The target is an archaeal pyrrolysine--tRNA ligase.

Target sequence: MVIEWSPSQKQRLRELGRADEGGMEFETVVERDEAFTKEVAYYQSINRKEIRNIQERRERHLLAKVEENIAEALIADGFLEVRTPTIISGNALVKMGIDHNHPLREQVFWLDGSRCLRPMLAPNLYFLMRHLKRNVRMPLQMFEIGTCYRKESHGSNHLEEFTMLNLVEMASMDDPAVRLRHHIQTVMGAIGLEYELSECESDVYGRTIDVEVNGVEVASAALGPHKLDPAHGITDAWSGVGFGLERLLMVKNAENNIKKVGRSLIYLGGARLDI

Starting binder: MKLTKDEKNELLDAIEPVEDRVVVIYFALLSEAEELGSGKISFDFTDEEIEKKMEILKEYGIDTSSKEEALKQIKLVNELANFFVDLTKLIENA

Co-folded model of the target and the binder:
């Protein structure tokens, strides 16, 4: 009889870092289970060595380093770095069109009847666009890198706490689409990833640009004027793009487990802890 | 009208709390509507839709006793939201 890894054995070996290359066949369950124990021990040893290598390198967490590199590139290019509250008013979401009927509403982590953990950076950035324009010379260039929160289904390849980069430039003398392409290049250059752009127009969003790497969307962009602008007191043209940083790292590292690049209690820098 | 930067900021600060509240109520009532200021809003709501909007109005402190009264309040919110958007533009360009 041909005996293969059990589904639970396959899952455990994948978690430890074993590549999914062809199955192994065994003559008996005893042989399979002994081979499993040896494979587990082997990959645990590799993971312990990698954890020690990480300790010896004395480097920032990979996600933190990516955040730093992006921030430095944008600041060098003239962007103001902003840090806005992670707890926001539900009314801020209503002004984004995220009311009781919007699908994202069900993904919001509510703290009470009127406050929530932000699911996106845009409401706070709209607030700053409106109020900073009174006090700064145009164009206004700003960005935030920060945690956002959305409820996700169990077992999804998404974290409920994730890191967004949003940048915006308002009131440039140049075409916003040209400026947006420049800003995408600044971010993607800081990460060291080649990319493709796909552009479309829609009646809902106007001119939109998606940033893709090997067919995987890593960023979404919008150009003002936008239909939401009057509600936020915005009268100038603008360009903006949002990146999910864990998604970018997954693509850069060819990783399919977001916990290896993002927030985790079971991985350190992609190395599985002995748990 | 020629306003200094400080005068514009003072006027914008004065209207913003009221404007923000009106605009929030506008989006809560009319989230499926076209762009604020577009003029493309239909008020042909079903009885079920009006009843949901009456609940929304009540959440924002606007009690209505009838569907007819609710429709009047919805139309007023729309008019006020557009007025404040236009007023903001006027002040900024003054």
């Amino acid at each position: 009889m041909v005996i293969e890894w059990s589904p639970s054995q396959k899952q455990r070996l994948r978690e430890l870092g074993r590549a999914d290359e062809g199955g192994m066949e065994f003559e008996t369950v005893v042989e399979r289970d002994e081979a499993f124990t040896k494979e587990v021990a082997y990959y645990q040893s590799i993971n312990r060595k990698e954890i020690r290598n990480i300790q010896e390198r004395r480097e920032r967490h990979l996600l933190a380093k990516v955040e730093e590199n992006i921030a430095e590139a944008l600041i060098a290019d003239g962007f103001l770095e902003v840090r806005t509250p992670t707890i926001i008013s539900g009314n801020a979401l209503v002004k984004m069109g995220i009311d009781h009927n919007h699908p994202l509403r069900e993904q919001v982590f509510w703290l009470d009847g009127s406050r929530c953990l932000r699911p996106m950076l845009a409401p706070n950035l709209y607030f700053l666009m409106r109020h900073l324009k009174r006090n700064v010379r145009m164009p206004l260039q700003m960005f935030e890198i920060g945690t956002c929160y959305r409820k996700e289904s169990h077992g999804s390849n998404h974290l409920e706490e994730f890191t967004m980069l949003n940048l915006v430039e308002m009131a440039s003398m140049d075409d916003p689409a040209v400026r947006l392409r420049h800003h995408i290049q600044t971010v993607m250059g800081a990460i060291g990833l080649e990319y493709e752009l796909s552009e479309c127009e829609s009646d809902v969003y106007g001119r939109t640009i998606d940033v893709e790497v090997n067919g995987v969307e890593v960023a979404s962009a919008a150009l003002g004027p936008h239909k939401l602008d009057p509600a936020h007191g915005i009268t100038d043209a603008w360009s903006g793009v949002g990146f999910g940083l864990e998604r970018l790292l997954m693509v850069k590292n060819a990783e399919n487990n977001i916990k290896k690049v993002g927030r985790s209690l079971i991985y350190l820098g992609g190395a599985r802890l002995d748990i | 009208m020629k306003l200094t930067k400080d005068e514009k900021n003072e006027l914008l600060d004065a209207i913003e709390p009221v404007e923000d509240r009106v605009v929030v109520i506008y989006f809560a009532l009319l989230s499926e509507a076209e762009e604020l200021g577009s003029g493309k809003i239909s008020f042909d709501f079903t009885d079920e839709e009006i009843e949901k909007k009456m609940e929304i109005l009540k959440e924002y402190g606007i009690d209505t006793s009838s569907k007819e009264e609710a429709l009047k309040q919805i139309k007023l919110v729309n008019e006020l939201a557009n007025f404040f958007v236009d007023l903001t533009k006027l002040i900024e360009n003054a």

All structures and binding effects below are computed predictions, and none has been measured.

Round 1 is Asn9Trp, in the binder's first helix, where Asn9 rests against the target's Arg134. On this target, the swap is a probable wash. The tryptophan reaches Lys133 as well as Arg134, but the binder's Lys5 loses its hydrogen bond to the Arg134 backbone and its Lys89 leaves the target's Thr235. Gains and losses seem to cancel, and Asn9 stays.

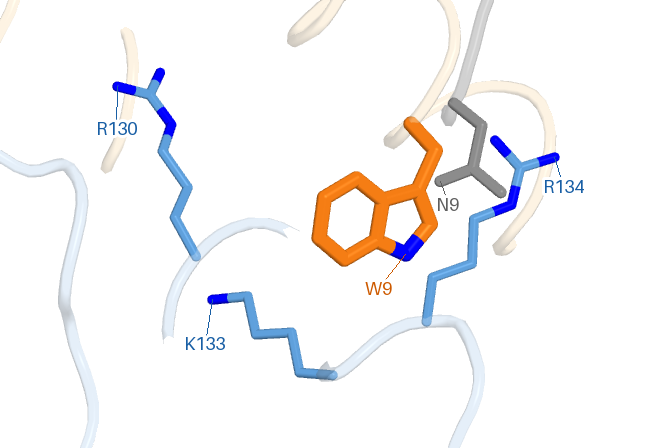
Asn9Trp beside Arg130, Lys133 and Arg134, with the old side chain gray, the new one orange and target residues blue. In every panel, a dashed line is a polar contact in that particular model; the text counts only contacts that most of the models share.

Round 2 tries Asp20Lys on the same helix, where Asp20 forms a salt bridge with the target's Lys95. We'd expect this variant to bind far more weakly than the best design so far. No reliable bound arrangement emerges, so its contacts can't be read. Most likely, reversing the charge turns an attraction to Lys95 into a repulsion. Asp20 is kept.

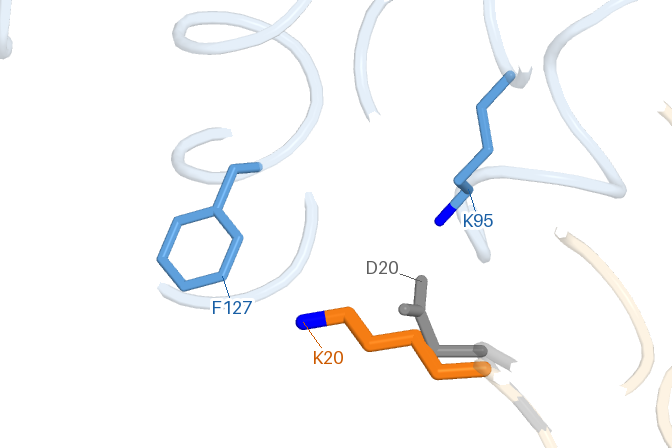
Asp20Lys laid onto the earlier design's pose, with the target's Lys95 and Phe127.

Round 3 moves to the third helix with Thr88Arg. The threonine only grazes the target's Arg130. With arginine installed, the design should prove an equivalent binder. The longer side chain lies against Arg130 and Gly233, but brings positive charge next to positive charge. The binder's Glu16 and Asp20 gain salt bridges to Arg130, while its Ser31, Glu35 and Leu36 lose contacts. Repulsion and those losses may offset the extra reach, and the swap is dropped.

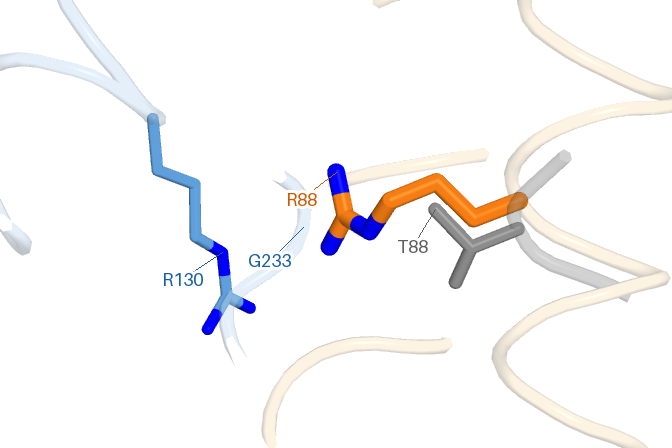
Thr88Arg with the target's Arg130 and Gly233.

Round 4 is Glu35Asp, in the loop after the first helix, where Glu35 leans on the target's Lys227. The predicted effect on binding is about nil. Aspartate, one carbon shorter, makes no lasting contact, while the binder's Lys5 settles against Arg134. The Lys227 contact probably contributes little, and Glu35 remains.

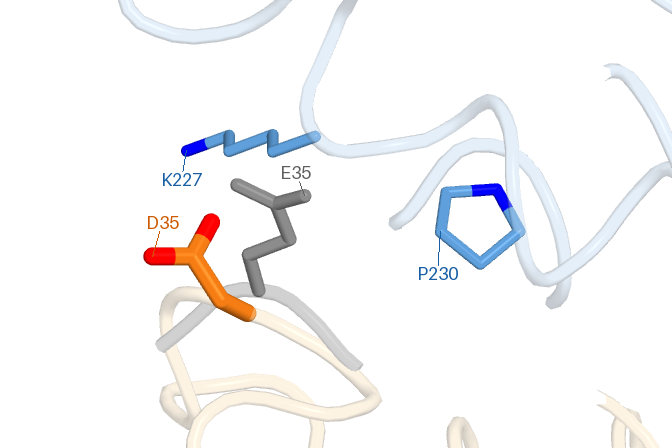
Glu35Asp with the target's Lys227 and Pro230.

Round 5 tries Thr88Tyr, again replacing the threonine that just brushes Arg130. We'd expect stronger binding than with the best design so far. Tyrosine sits against Arg130 and Gly233 and hydrogen bonds to Arg130, although the binder's Leu36 slips off Pro230. Arginine reached the same target residues without benefit, so the advantage probably comes from filling this space with an uncharged ring that can also accept a hydrogen bond. Tyr88 is carried forward.

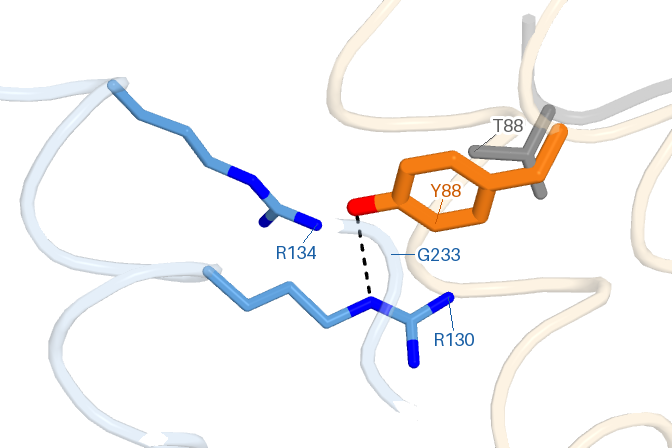
Thr88Tyr with the target's Arg130, Arg134 and Gly233.

Round 6 is Phe27Met in the first helix. Phe27 lies on a largely nonpolar patch formed by the target's Val94, Lys95, Leu228 and Ala231. With methionine there, the design is predicted to be a superior binder. Met27 keeps Val94, Lys95 and Ala231 but gives up Leu228. Elsewhere in the binder, Leu36 regains Pro230, Val85 loses it, and Val23 leaves Lys95. These contacts don't clearly explain the gain, though a flexible hydrophobic chain may fit the patch more comfortably than a rigid ring. Met27 joins Tyr88.

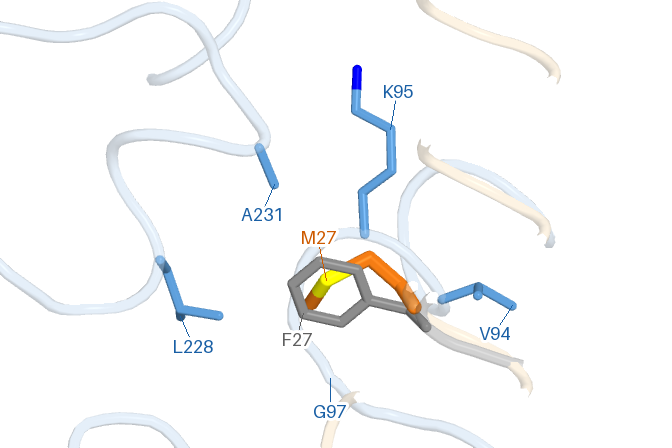
Phe27Met with the target's Val94, Lys95, Gly97, Leu228 and Ala231.

Round 7, Met27Ala, shortens the side chain that now spans Val94, Lys95 and Ala231. The prediction is a large impairment. Alanine touches only Val94, and the binder's Val24 loses its own contact with that residue. The position apparently needs enough hydrophobic length to cover the patch, which methionine and phenylalanine both have and a lone methyl group lacks. Met27 stays.

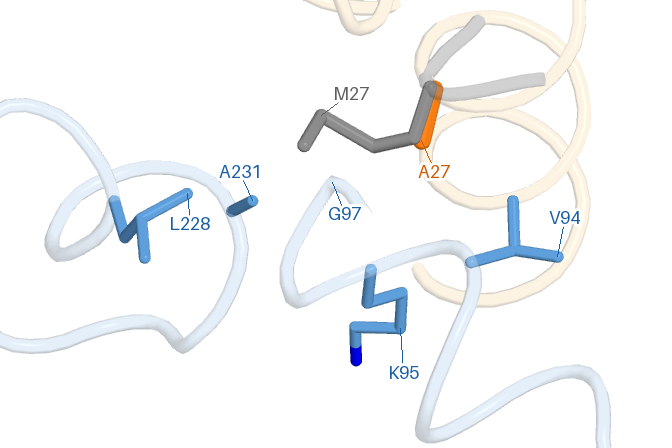
Met27Ala with the target's Val94, Lys95, Gly97, Leu228 and Ala231.

Round 8 repeats Glu35Asp, now alongside Met27 and Tyr88, where Glu35 has no persistent contact with the target. We'd expect binding on par with the best design so far. Aspartate finds no partner either, which suggests that the length of this acidic side chain hardly matters. The swap is not adopted.

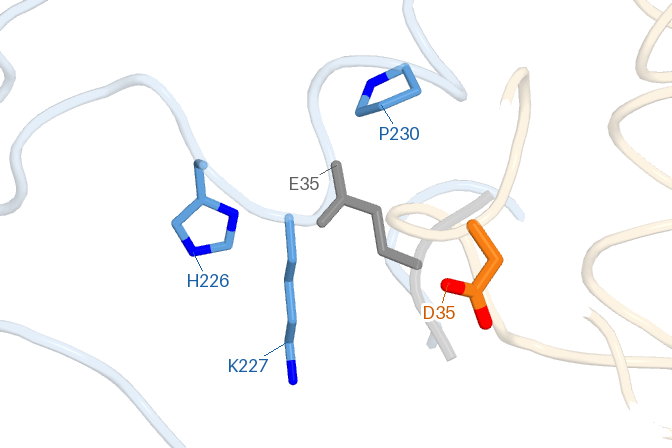
Glu35Asp with the target's His226, Lys227 and Pro230.

Round 9 is Glu16Ala in the first helix. In the current design, Glu16 lies against the target's His131, hydrogen bonds to it and forms a salt bridge with Arg134. With alanine installed, the design should prove an inferior binder. Ala16 has no stable contact with the target, and losing the carboxylate that linked those residues is the likely cost. Glu16 is retained.

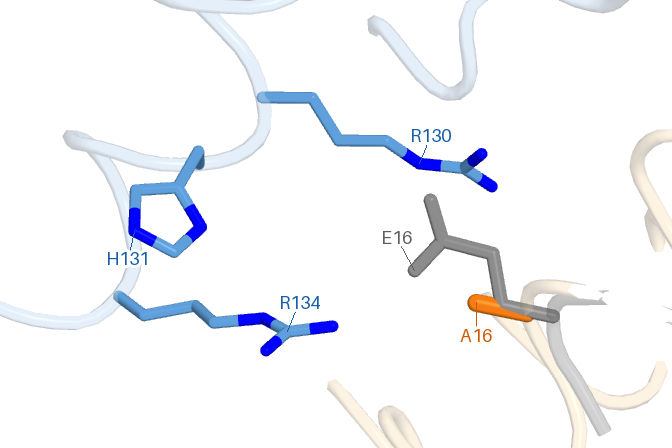
Glu16Ala with the target's Arg130, His131 and Arg134.

Round 10, Glu16Gln, puts a neutral amide of similar shape in place of the acid that engages His131 and Arg134. This is a probable impairment. Glutamine hydrogen bonds to both, but the salt bridge and the close packing on His131 are gone. Hydrogen bonding alone seems insufficient on this basic stretch of the target, which points to the negative charge itself. The glutamate stays.

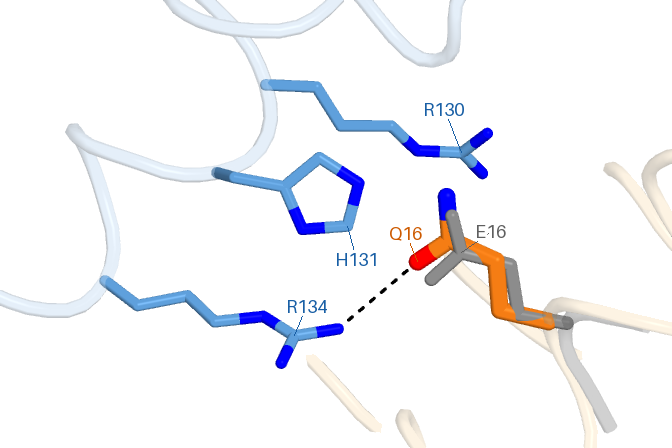
Glu16Gln with the target's Arg130, His131 and Arg134.

Round 11 tries Leu36Ile in the loop, where the leucine touches the target's Pro230 and Ala231. We'd expect this variant to bind about as well as the best design so far. Isoleucine holds only Ala231, while the binder's Met27 loses Ala231 and its Val23 recovers Lys95. The two similar hydrophobic residues appear to trade minor contacts, and Leu36 is left in place.

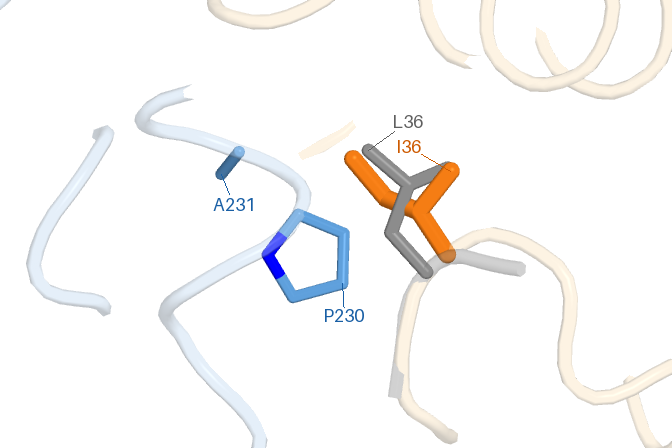
Leu36Ile with the target's Pro230 and Ala231.

Round 12 is Ala28Leu in the first helix, where the alanine makes only glancing contact with the target's Val94 and Asp99. With leucine installed, the design is predicted to be a poorer binder. Leu28 does settle on Val94, but neighboring Met27 comes away from Ala231. The bulk may nudge the helix out of its preferred seat, although Met27 lost the same contact in the previous round with no evident penalty, so the cause is uncertain. Ala28 is kept.

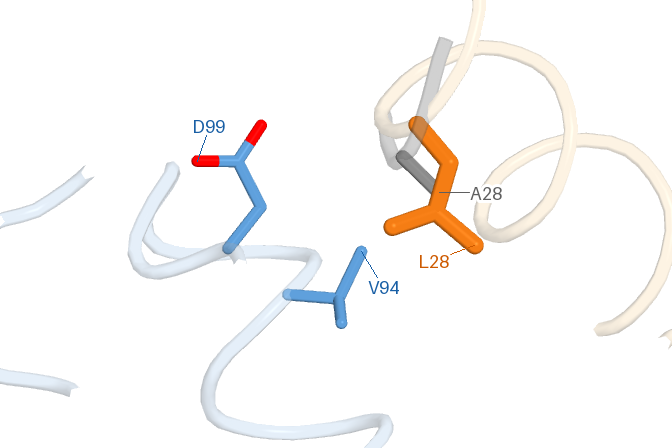
Ala28Leu with the target's Val94 and Asp99.

Round 13 is Val24Ser, one helical turn earlier, where the valine nestles against the target's Asn91, Val94 and Lys95. The swap probably impairs binding. Serine retains only Asn91. Being small and polar, it presumably can't cover Val94 and the hydrocarbon stem of Lys95 as valine does. Val24 stays.

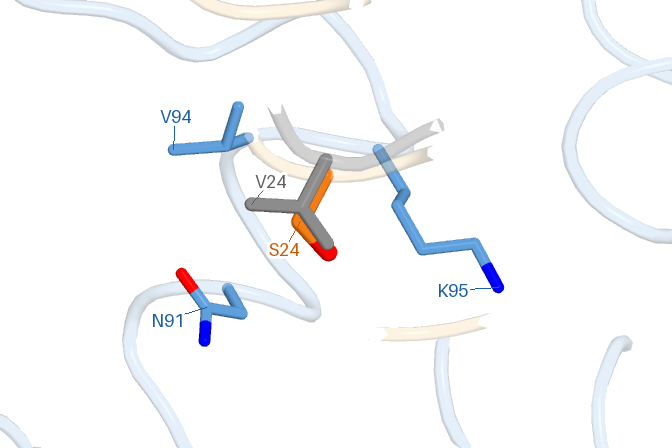
Val24Ser with the target's Asn91, Val94 and Lys95.

Round 14, Val24Ile, adds a carbon to that same side chain facing Asn91, Val94 and Lys95. We'd expect binding to match the best design so far. Isoleucine contacts Asn91 and Lys95, though no longer Val94. Taken with the serine result, this suggests that a branched hydrophobic residue is what counts, with nothing gained from extra size. Valine is retained.

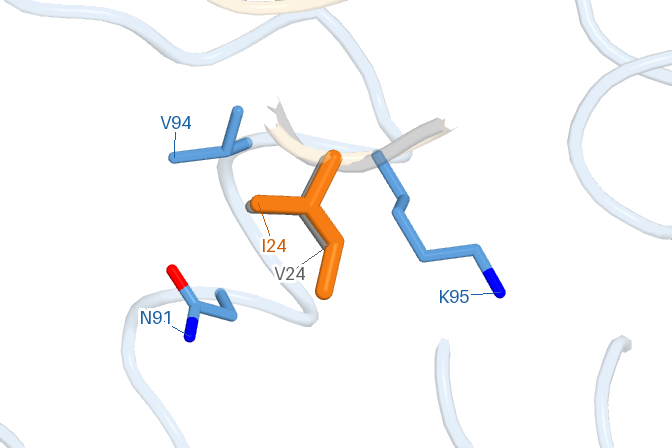
Val24Ile with the target's Asn91, Val94 and Lys95.

Round 15 tries Val23Phe next door, where Val23 touches the target's Ala231. With phenylalanine installed, the design should prove a weaker binder. The ring still reaches only Ala231, while contacts shift along the binder. Leu12 leaves Arg134, and Glu16 loses its Arg134 salt bridge and its packing on His131. In exchange, Asn9 meets Arg134, Glu16 meets Arg130, and Tyr88 hydrogen bonds to the Gly233 backbone. The ring plausibly displaces the helix enough to spoil Glu16's interactions, and the swap is discarded.

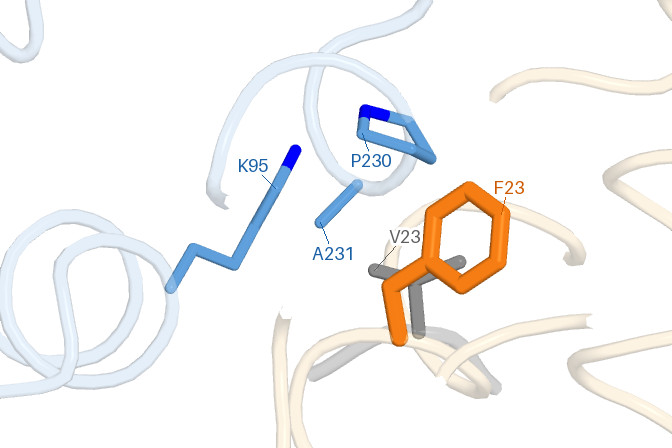
Val23Phe with the target's Lys95, Pro230 and Ala231.

Round 16 is Glu16Pro, again replacing the partner of His131 and Arg134. The computed outcome is an impairment. Proline only skims Arg130 and His131, and the binder's Tyr88 loses a hydrogen bond it had been making to Arg134. New hydrogen bonds, from the binder's Asn9 backbone to Arg134 and from its Glu92 to Thr235, evidently don't compensate. Proline can strain a helix, but the missing charge is the simplest explanation, since alanine and glutamine share it. Glu16 stays.

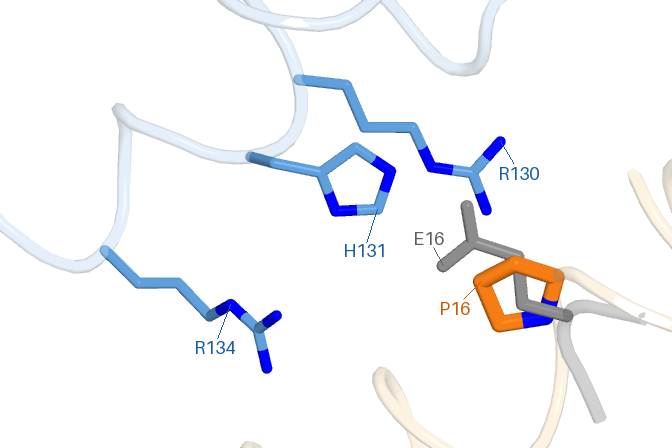
Glu16Pro with the target's Arg130, His131 and Arg134.

Round 17 is Gly37Phe in the loop, where the glycine has no consistent contact with the target. We'd expect this variant to bind more strongly than the best design so far. The ring lies on Pro230 and Ala231, taking over from the binder's Leu36, which loses both. Aromatic rings stack well on proline, so phenylalanine probably covers this nonpolar surface better than leucine did. Phe37 is carried forward.

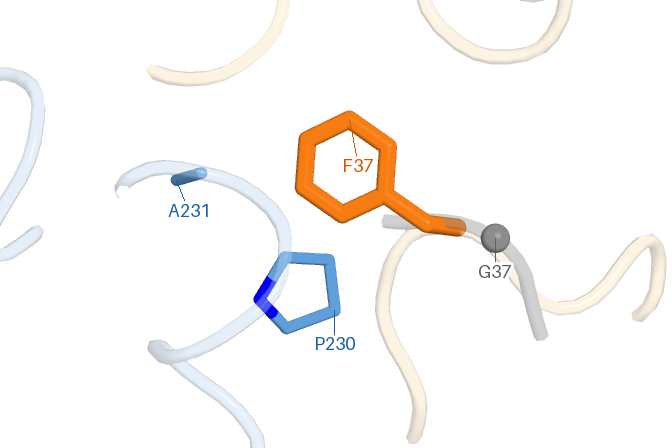
Gly37Phe with the target's Pro230 and Ala231.

The best design overall is Phe27Met/Gly37Phe/Thr88Tyr, predicted to bind far better than the starting binder and with a confidently modelled interface. In it, Leu36 rests on the target's Lys227, Ile56 of the second helix touches His100, and Tyr88 hydrogen bonds to both Arg130 and Arg134.

Final binder: MKLTKDEKNELLDAIEPVEDRVVVIYMALLSEAEELFSGKISFDFTDEEIEKKMEILKEYGIDTSSKEEALKQIKLVNELANFFVDLYKLIENA

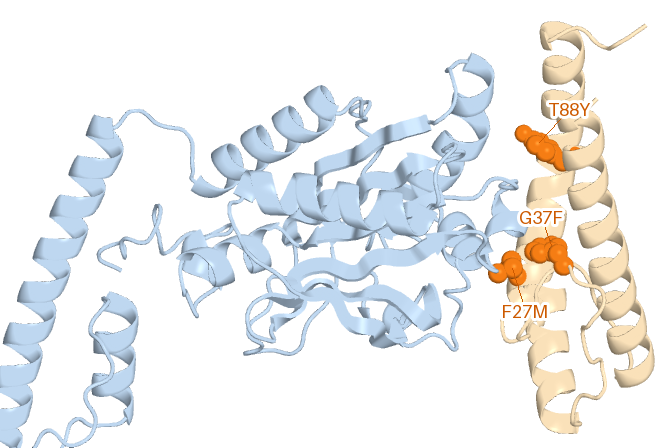
The whole final complex, with the target pale blue, the binder pale orange and the side chains that differ from the start as orange spheres.

For this target, the predictions favor a first helix that presents acids to its basic residues: Glu16 to His131 and Arg134, and Asp20 to Lys95. The binder's Asp13, Glu19 and Glu92 also form modelled salt bridges, with Arg134, Arg130 and Lys133 respectively, but were never varied. The nonpolar surface around Val94, the Lys95 stem and Ala231 is best met by valine or isoleucine at binder position 24 and a long, flexible methionine at 27. On either side, the predictions favor aromatic rings, with Phe37 over Pro230 and Ala231 and Tyr88 against Arg130.

They argue against removing the charge at binder position 16, reversing it at 20, shrinking 24 or 27 to serine or alanine, and adding bulk at 23 or 28. The swaps tried at 9, 35 and 36 make little predicted difference, as does arginine at 88, where an uncharged ring able to hydrogen bond is preferred.